Biochemist: Which surface does the minibinder cover on this ADF-H domain-containing protein?

The target sequence: MASAVTVSDGVIKVFNDMKVRKSSTPEIVKKRKKTVLFCLSEDKKNIILEEGKEILVGDVGQTVDDPQATFVKLLPDKDCRYALCDATSKTKESKKEDLVFIFWAPESAPLKSKMIYASSKDTIKKNQARITSKLL

The starting binder: SELEELRREIRERFERRARERGLRLEEIEFYVYEEGSDREPPELRPSIRIRVRVSGSELEFEADDPSLEVVDFILRILFLRQ

Backbone model:
């Protein structure tokens, strides 16, 4: 294996935007991503944002009644994905941002896909750590 | 400790939900560790990784500041596919 999987700049930017919440107008908040999916590029060299597979904050209560059910429908049955979900509750006590990183590996995914996604997971984790933590 | 109590509560919720749905919780594994924050000033916060297998499908979840609401969210996602 000569090459390592690279996390695209688009994925890093989405991580930052979802992790670091700034005070914003309601119009800007509606455009924030609530759920996104990541996948391997066709050449398997990059982790990229999967276009068309997102839920925006503003979609909830409009075109998306149940964001959790909608998210589950976005997951493929025969391949792996990563996902980043904002699980923030609307209660005052739960105003903290609860960002969840998900690795999905269904039984029917090809073994090679499972192996590549599992090994690439640490690359995403490493970039998340650059943004969020410096644990020893 | 607070982290040990959180671990116990999470396991109990996963076991209870699987039992209620008649599903087999084949594997559940926890890693709890501390991460630095990108906030200013930075601070160390607990982070949790949960790896779960139900009926042959595997999900791994990682959250920076886990709460029972996040656990309930994960449970809902996992058991909606079942």
């Amino acid at each position: 294996m000569a090459s390592a999987v690279t996390v695209s700049d688009g994925v890093i930017k989405v991580f930052n935007d979802m992790k670091v919440r700034k005070s914003s107008t309601p119009e800007i908040v509606k455009k924030r991503k609530k759920t996104v999916l990541f996948c391997l590029s066709e050449d398997k060299k990059n982790i990229i944002l999967e276009e068309g597979k997102e839920i925006l904050v503003g979609d909830v209560g409009q075109t998306v009644d149940d964001p959790q059910a909608t998210f589950v429908k976005l997951l493929p049955d025969k391949d792996c994905r990563y996902a980043l979900c904002d699980a923030t509750s609307k209660t005052k006590e739960s105003k903290k941002e609860d960002l969840v990183f998900i690795f999905w590996a269904p039984e029917s995914a090809p073994l090679k896909s499972k192996m590549i996604y599992a090994s690439s997971k640490d690359t995403i984790k490493k970039n998340q750590a650059r943004i969020t933590s410096k644990l020893l | 400790s607070e982290l040990e109590e959180l671990r116990r509560e999470i396991r109990e919720r996963f076991e209870r939900r699987a039992r209620e749905r008649g599903l087999r919780l084949e594997e559940i594994e926890f890693y709890v560790y501390e991460e630095g924050s990108d906030r200013e000033p930075p601070e160390l916060r607990p982070s949790i990784r949960i790896r779960v297998r139900v009926s042959g499908s595997e999900l791994e979840f990682e959250a920076d500041d886990p709460s029972l609401e996040v656990v309930d969210f994960i449970l809902r996602i996992l058991f909606l596919r079942q």

Structural biologist: It covers the exposed edge of a β-sheet and a largely hydrophobic patch between that sheet and a helix. The binder's third strand pairs with the target strand running from Phe101 to Ala105, while its second helix lies over the target's Val100, Phe71 and Val72. All structures and outcomes here are computed predictions, not measurements.

Biochemist: What happens with Ser57 to Asn, in the binder's third strand?

Structural biologist: Predicted affinity is essentially unchanged. Ser57 rests against the target's Trp104. Asn keeps that contact, reaches Pro106 and hydrogen-bonds to the Glu107 backbone, without any clear benefit. The starting sequence remains the working design.

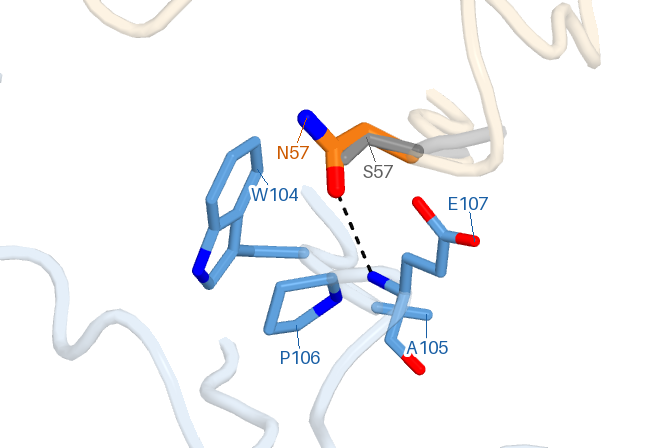
Ser57 to Asn beside the target's Trp104, Pro106 and Glu107, with the old side chain gray, the new one orange and target residues blue. Throughout, dashed lines are the polar contacts of just the one model drawn; the text follows the consensus of the predictions, so the two can differ.

Biochemist: And Gly56 to Ser, in a loop, with Phe73 to Thr, in the second helix?

Structural biologist: The pair is predicted to impair binding. Gly56 only grazes the target, whereas Phe73 nestles among its Gln68, Cys85, Ala87 and Val100. Small, polar Thr might leave that space unfilled, but the mutant cannot be placed reliably, and neither replacement can be singled out.

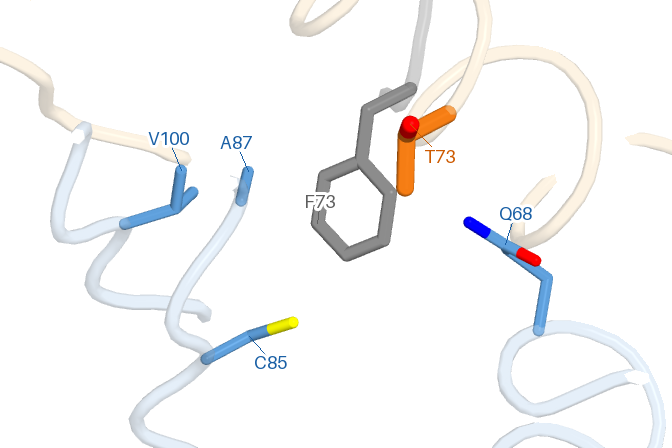
Phe73 to Thr, with the target's Gln68, Cys85, Ala87 and Val100.

Biochemist: What about Glu60 to Ser in the third strand, plus Val70 to Gln in the second helix?

Structural biologist: The modelled interaction gets weaker. Ser60 keeps the backbone bond to the target's Phe103 but loses the packing there and the salt bridge to Lys121. Gln70 bonds to the target's Leu99 backbone, yet puts a polar group beside hydrophobic Val100. The binder shifts and its Glu62 unpairs from the target's Phe101. Either replacement could be responsible.

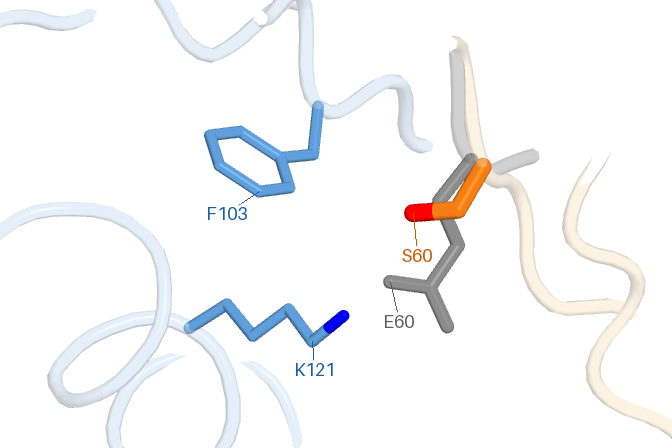
Glu60 to Ser, next to the target's Phe103 and Lys121.

Biochemist: How does Ser57 to Pro fare with its neighbour Glu58 to Thr?

Structural biologist: Predicted affinity is lower. Pro57 touches the target's Trp104 and Pro106, and Thr58 keeps the backbone bond to Ala105, but the binder moves and its Val70 leaves the target's Val100. Proline's constrained backbone may suit the strand poorly, though this mutant cannot separate the two changes.

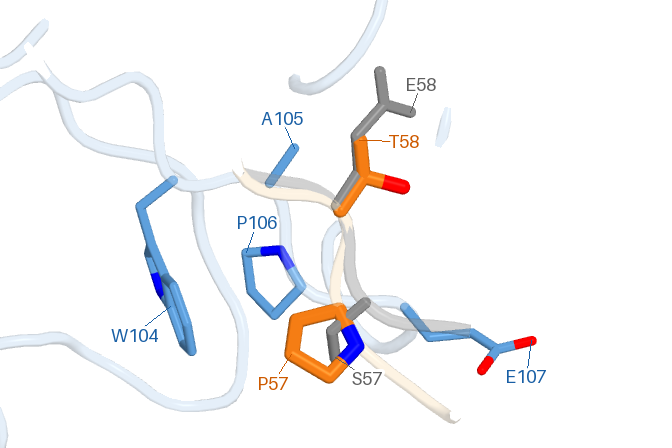
Ser57 to Pro and Glu58 to Thr, along the target's Trp104 to Glu107.

Biochemist: What does Ile48 to Ala do, in the second strand?

Structural biologist: It is predicted to improve binding greatly, and this mutant becomes the working design. Neither side chain makes steady contact with the target. Elsewhere, binder Ile77 gains contact with the target's Gln68, binder Glu69 nears the like-charged Asp98, and binder Arg81 loses its bonds to the backbone of Val72 and Leu75. These changes hardly explain the gain; perhaps the smaller residue lets the binder's own fold settle differently.

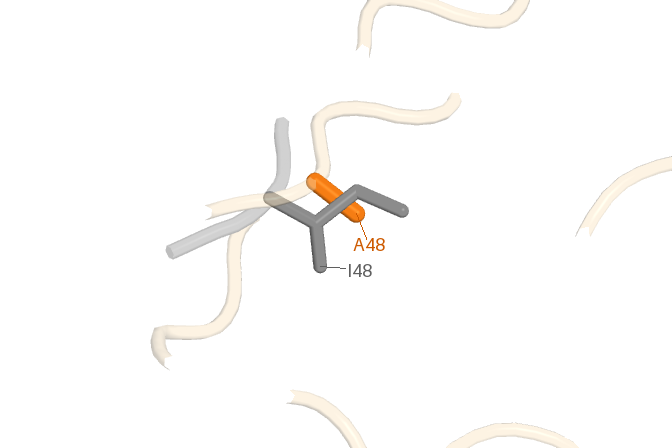
Ile48 to Ala, with no target residue near enough to draw.

Biochemist: And Ser57 to Arg on that background?

Structural biologist: The modelled interaction gets much weaker. In the working design, Ser57 lies against the target's Trp104 and Pro106 and bonds to the Glu107 backbone. Arg merely brushes Glu107, and binder Glu58 loses its backbone bond to the target's Ala105. A long, charged side chain apparently fits this end of the strand badly.

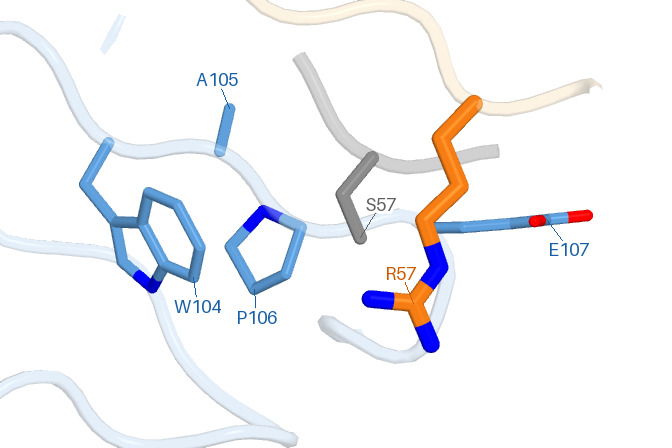
Ser57 to Arg, near the target's Trp104, Ala105, Pro106 and Glu107.

Biochemist: What about Glu58 to Thr with Asp64 to Gln, both in the third strand?

Structural biologist: Predicted affinity is higher, and both replacements join the working design. Thr58 preserves the backbone bond to the target's Ala105, while Gln64 gives up the aspartate's salt bridge to Lys19, so the contacts offer no obvious reason. Threonine's β-branched side chain favors strands, which may help, but the credit belongs to the pair.

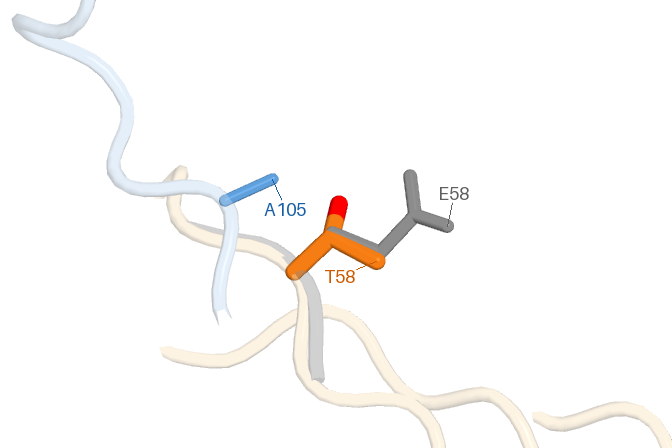
Glu58 to Thr, opposite the target's Ala105.

Biochemist: What comes of Val32 to Ala in the first strand, with Asp38 to Tyr in a loop?

Structural biologist: Together they are predicted to impair binding severely. Asp38 only skims the target's Lys19, and Val32, Ala32 and Tyr38 have no lasting target contact. Yet the binder shifts, and its Phe73 loses the target's Ala87 and Val100. An indirect effect through the fold is plausible, from either position.

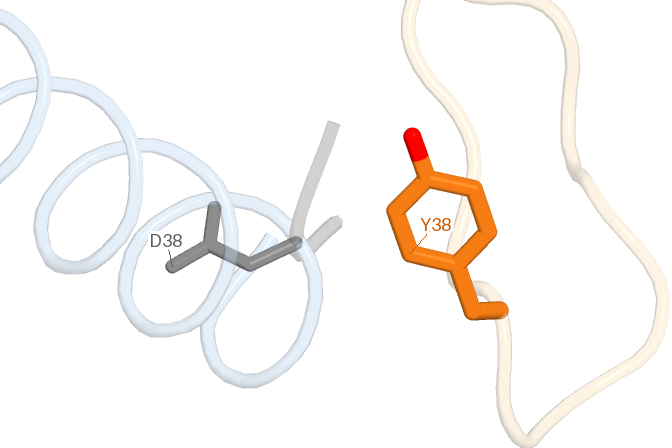
Asp38 to Tyr, with the old binder overlaid on the new pose and no target residue close enough to show.

Biochemist: And Ser57 to Arg combined with Asp65 to Asn, in the loop after the third strand?

Structural biologist: Predicted affinity is far lower. Arg57 loses the serine's contacts, and binder Thr58 unpairs from the target's Ala105. Asn65 loses the aspartate's salt bridge and backbone bond to the target's Lys96. Arg57 was already damaging alone, so the share due to Asn65 is unclear here.

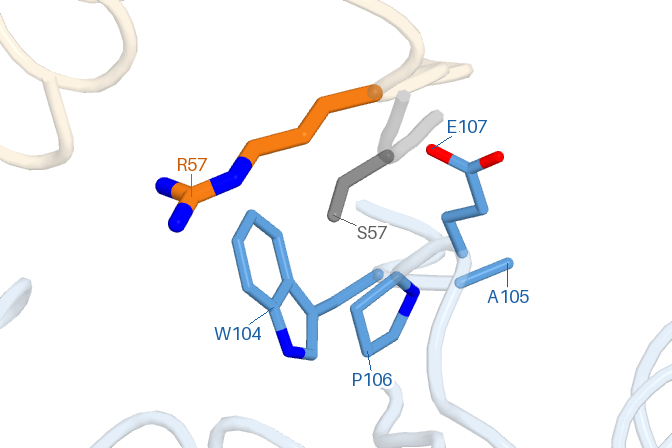
Ser57 to Arg, shown with the target's Trp104 through Glu107.

Biochemist: How about the loop replacement Glu27 to Ser?

Structural biologist: The modelled interaction gets far weaker. Neither residue engages the target steadily, although binder Ser57 loses the target's Trp104 and binder Phe61 loses Ile102. Why this loop should matter so much is not evident from the contacts.

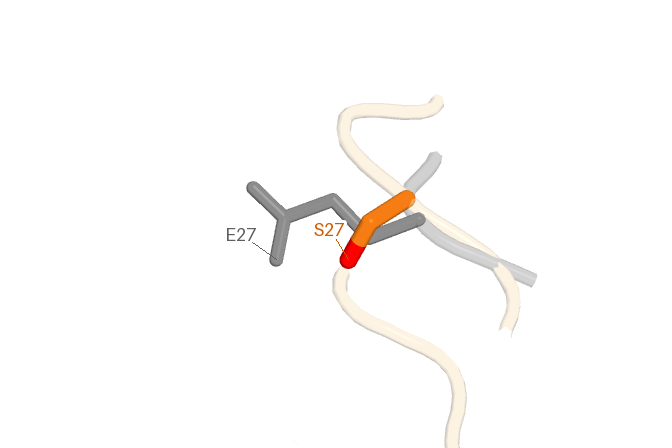
Glu27 to Ser, with no target residue within drawing range.

Biochemist: What if Asp38 to Tyr accompanies Ser57 to Arg?

Structural biologist: That mutant is predicted to impair binding heavily. Tyr38 now leans on the target's Gln128, but Arg57 has no steady partner, and the shifted binder's Phe73 comes away from the target's Ala87 and Val100. Whatever the tyrosine contributes, it does not rescue a design carrying Arg57.

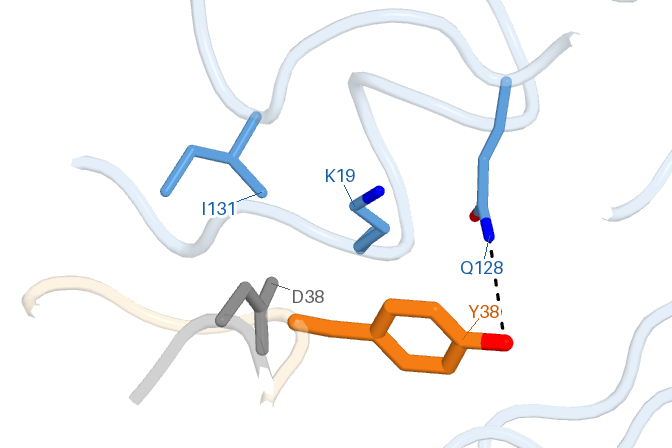
Asp38 to Tyr near the target's Lys19, Gln128 and Ile131, with the old binder overlaid on the new pose.

Biochemist: And Arg39 to Lys in a loop, with Arg45 to Trp in the second strand?

Structural biologist: Predicted affinity is much lower. Neither arginine holds the target in the working design; Lys39 doesn't either, and Trp45 just grazes the target's Lys19. The large aromatic ring finds no real packing partner there, but the contacts leave the loss unexplained.

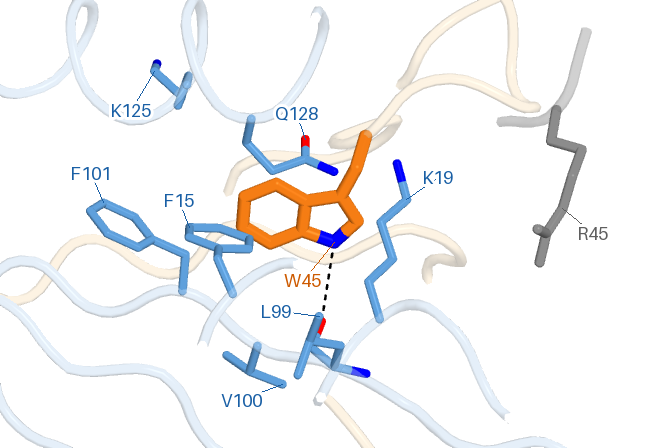
Arg45 to Trp, with the old binder overlaid on the new pose and target residues including Lys19, Phe101 and Lys125.

Biochemist: What does Pro42 to Gly do, in the loop before the second strand?

Structural biologist: It makes the modelled interaction much weaker. Neither residue has a steady target contact, but the binder repositions, its Phe61 losing the target's Val100 and its Ile77 losing Gln68. Proline stiffens a loop and glycine loosens it, so the binder may hold its shape less well.

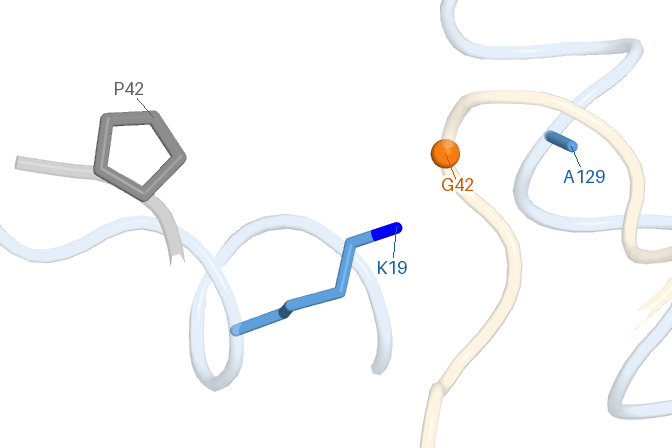
Pro42 to Gly, with the target's Lys19 and Ala129 and the old binder overlaid on the new pose.

Biochemist: And Glu60 to His?

Structural biologist: This replacement is predicted to impair binding sharply. His keeps the backbone bond to the target's Phe103 and still lies against Phe103 and Lys121, but the salt bridge is gone. The binder also shifts, its Val70 leaving the target's Val100. That suggests packing is not enough here and the negative charge matters.

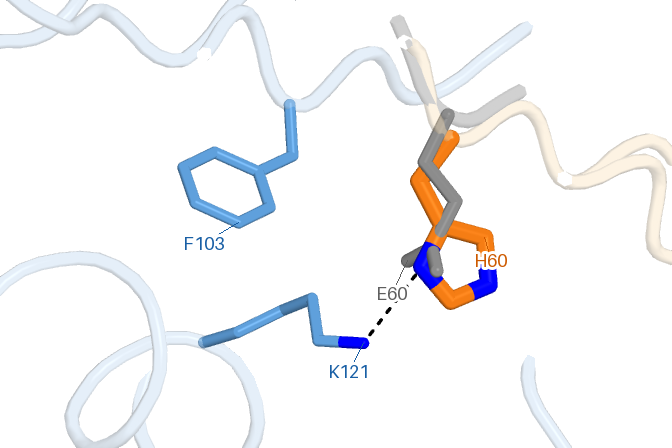
Glu60 to His, against the target's Phe103 and Lys121.

Biochemist: How does Asp65 to Asn fare alone?

Structural biologist: Predicted affinity is far lower. Asp65 holds the target's Lys96 through a salt bridge and a backbone bond. Asn, similar in shape but neutral, bonds to Glu97 and Asp98 instead. The binder moves, and its Ser67 loses its hydrogen bond to that same Asp98. The charge probably anchors this loop in place.

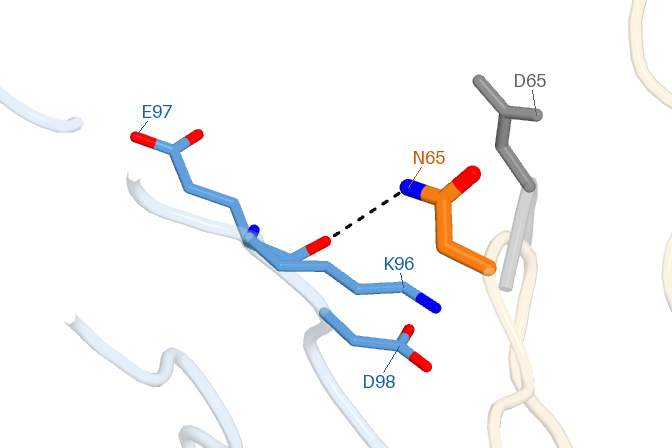
Asp65 to Asn, beside the target's Lys96, Glu97 and Asp98.

Biochemist: What about Phe73 to Met?

Structural biologist: The modelled interaction gets much weaker. Met reaches the same target residues, Gln68, Cys85, Ala87 and Val100, while binder Ile77 loses Gln68. Having the same neighbours need not mean fitting equally well: a broad, rigid ring probably fills this site better than flexible Met or the small Thr seen earlier.

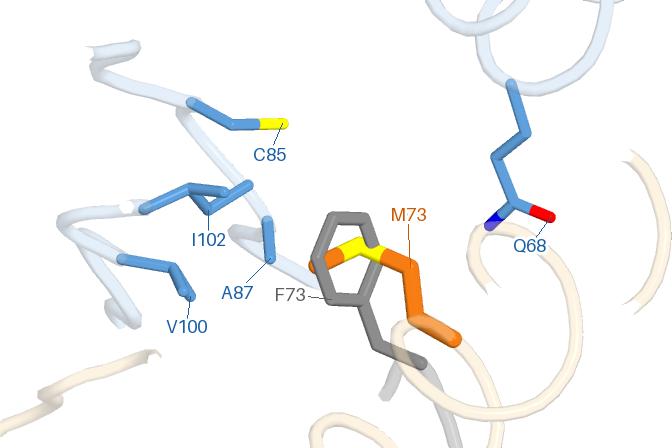
Phe73 to Met, among the target's Gln68, Cys85, Ala87, Val100 and Ile102.

Biochemist: And the loop replacement Ile28 to Leu with Ser57 to Arg?

Structural biologist: The combination is predicted to impair binding greatly. Position 28 has no steady target contact either way. Arg57 again trades the serine's contacts for a glancing touch of the target's Glu107, and the shifted binder's Phe73 loses Val100. This resembles the other Arg57 mutants and says little about Leu28.

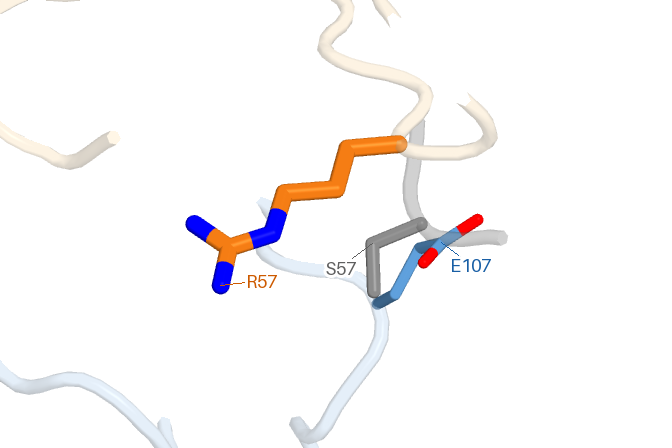
Ser57 to Arg near the target's Glu107, with the old binder overlaid on the new pose.

Biochemist: What happens with Glu69 to Met, in the second helix?

Structural biologist: Predicted affinity stays about level. Met removes a negative charge near the target's Asp98 but only brushes Ala87, Thr88, Ser89 and Asp98. The repulsion may be mild at this rim of the interface, and the working design keeps Glu69.

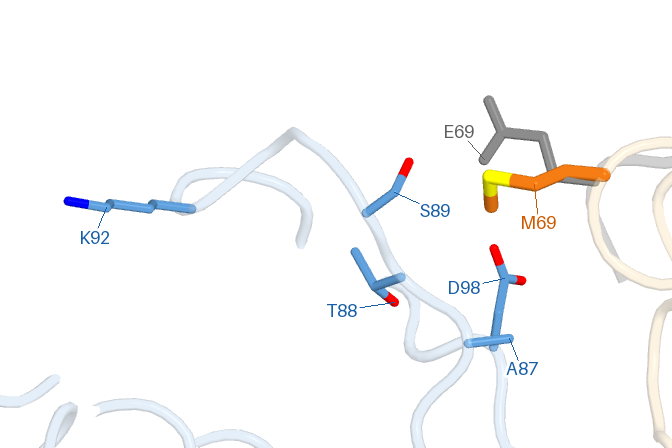
Glu69 to Met, near the target's Ala87, Ser89 and Asp98.

Biochemist: And Ser55 to Lys, in a loop, with Glu60 to Arg?

Structural biologist: The modelled interaction gets far weaker. Like the serine, Lys55 scarcely reaches the target's Glu107. Arg60 keeps its hold on the target's Phe103 but replaces the salt bridge with a positive charge beside Lys121. Charge reversal is the likelier cause, consistent with the Ser60 and His60 mutants, though Lys55 may contribute.

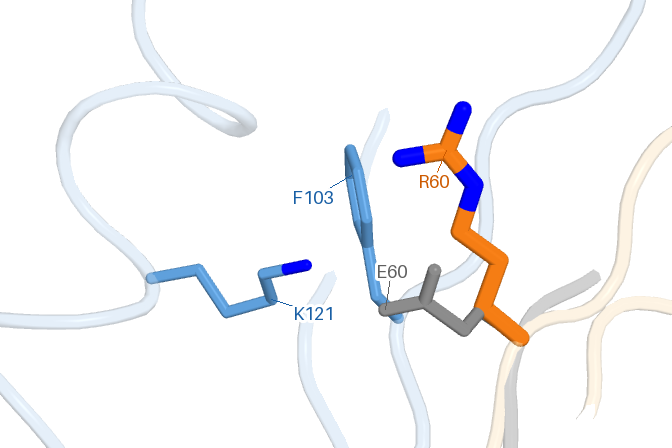
Glu60 to Arg, facing the target's Phe103 and Lys121.

Biochemist: Which design comes out best overall?

Structural biologist: The one carrying Ile48 to Ala, Glu58 to Thr and Asp64 to Gln. Its predicted affinity is far higher than the starting binder's, and its interface is modelled with confidence.

Its sequence: SELEELRREIRERFERRARERGLRLEEIEFYVYEEGSDREPPELRPSARIRVRVSGSTLEFEAQDPSLEVVDFILRILFLRQ

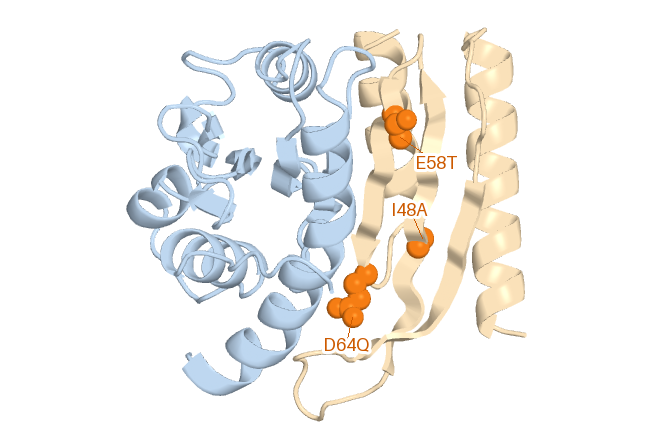
The final complex, with the target pale blue, the binder pale orange and side chains that differ from the start as orange spheres.

Biochemist: So what does this target want from a binder?

Structural biologist: The predictions favor a strand that extends the target's sheet, with binder positions 58, 60 and 62 pairing with its Ala105, Phe103 and Phe101. Beside that, they favor hydrophobic cover: aromatic Phe73 against the target's Cys85, Ala87 and Val100, supported by the binder's Leu59, Phe61, Val70, Ile77 and Leu80, though most of those were never varied.

They favor acidic side chains at binder positions 60 and 65, facing the target's Lys121 and Lys96, and a small polar residue at 57, beside Trp104. Not every charge pair appears essential, since the bridge to the target's Lys19 was lost in a mutant with higher predicted affinity. Away from the interface, they favor Ala48 and keeping Glu27 and Pro42 in the binder.

The changes to avoid are Arg at 57, removing the charge at 60 or 65, and replacing the ring at 73. New hydrogen bonds are no guarantee either: several mutants regain the bonds from binder Arg81 to the target's backbone and still have far lower predicted affinity.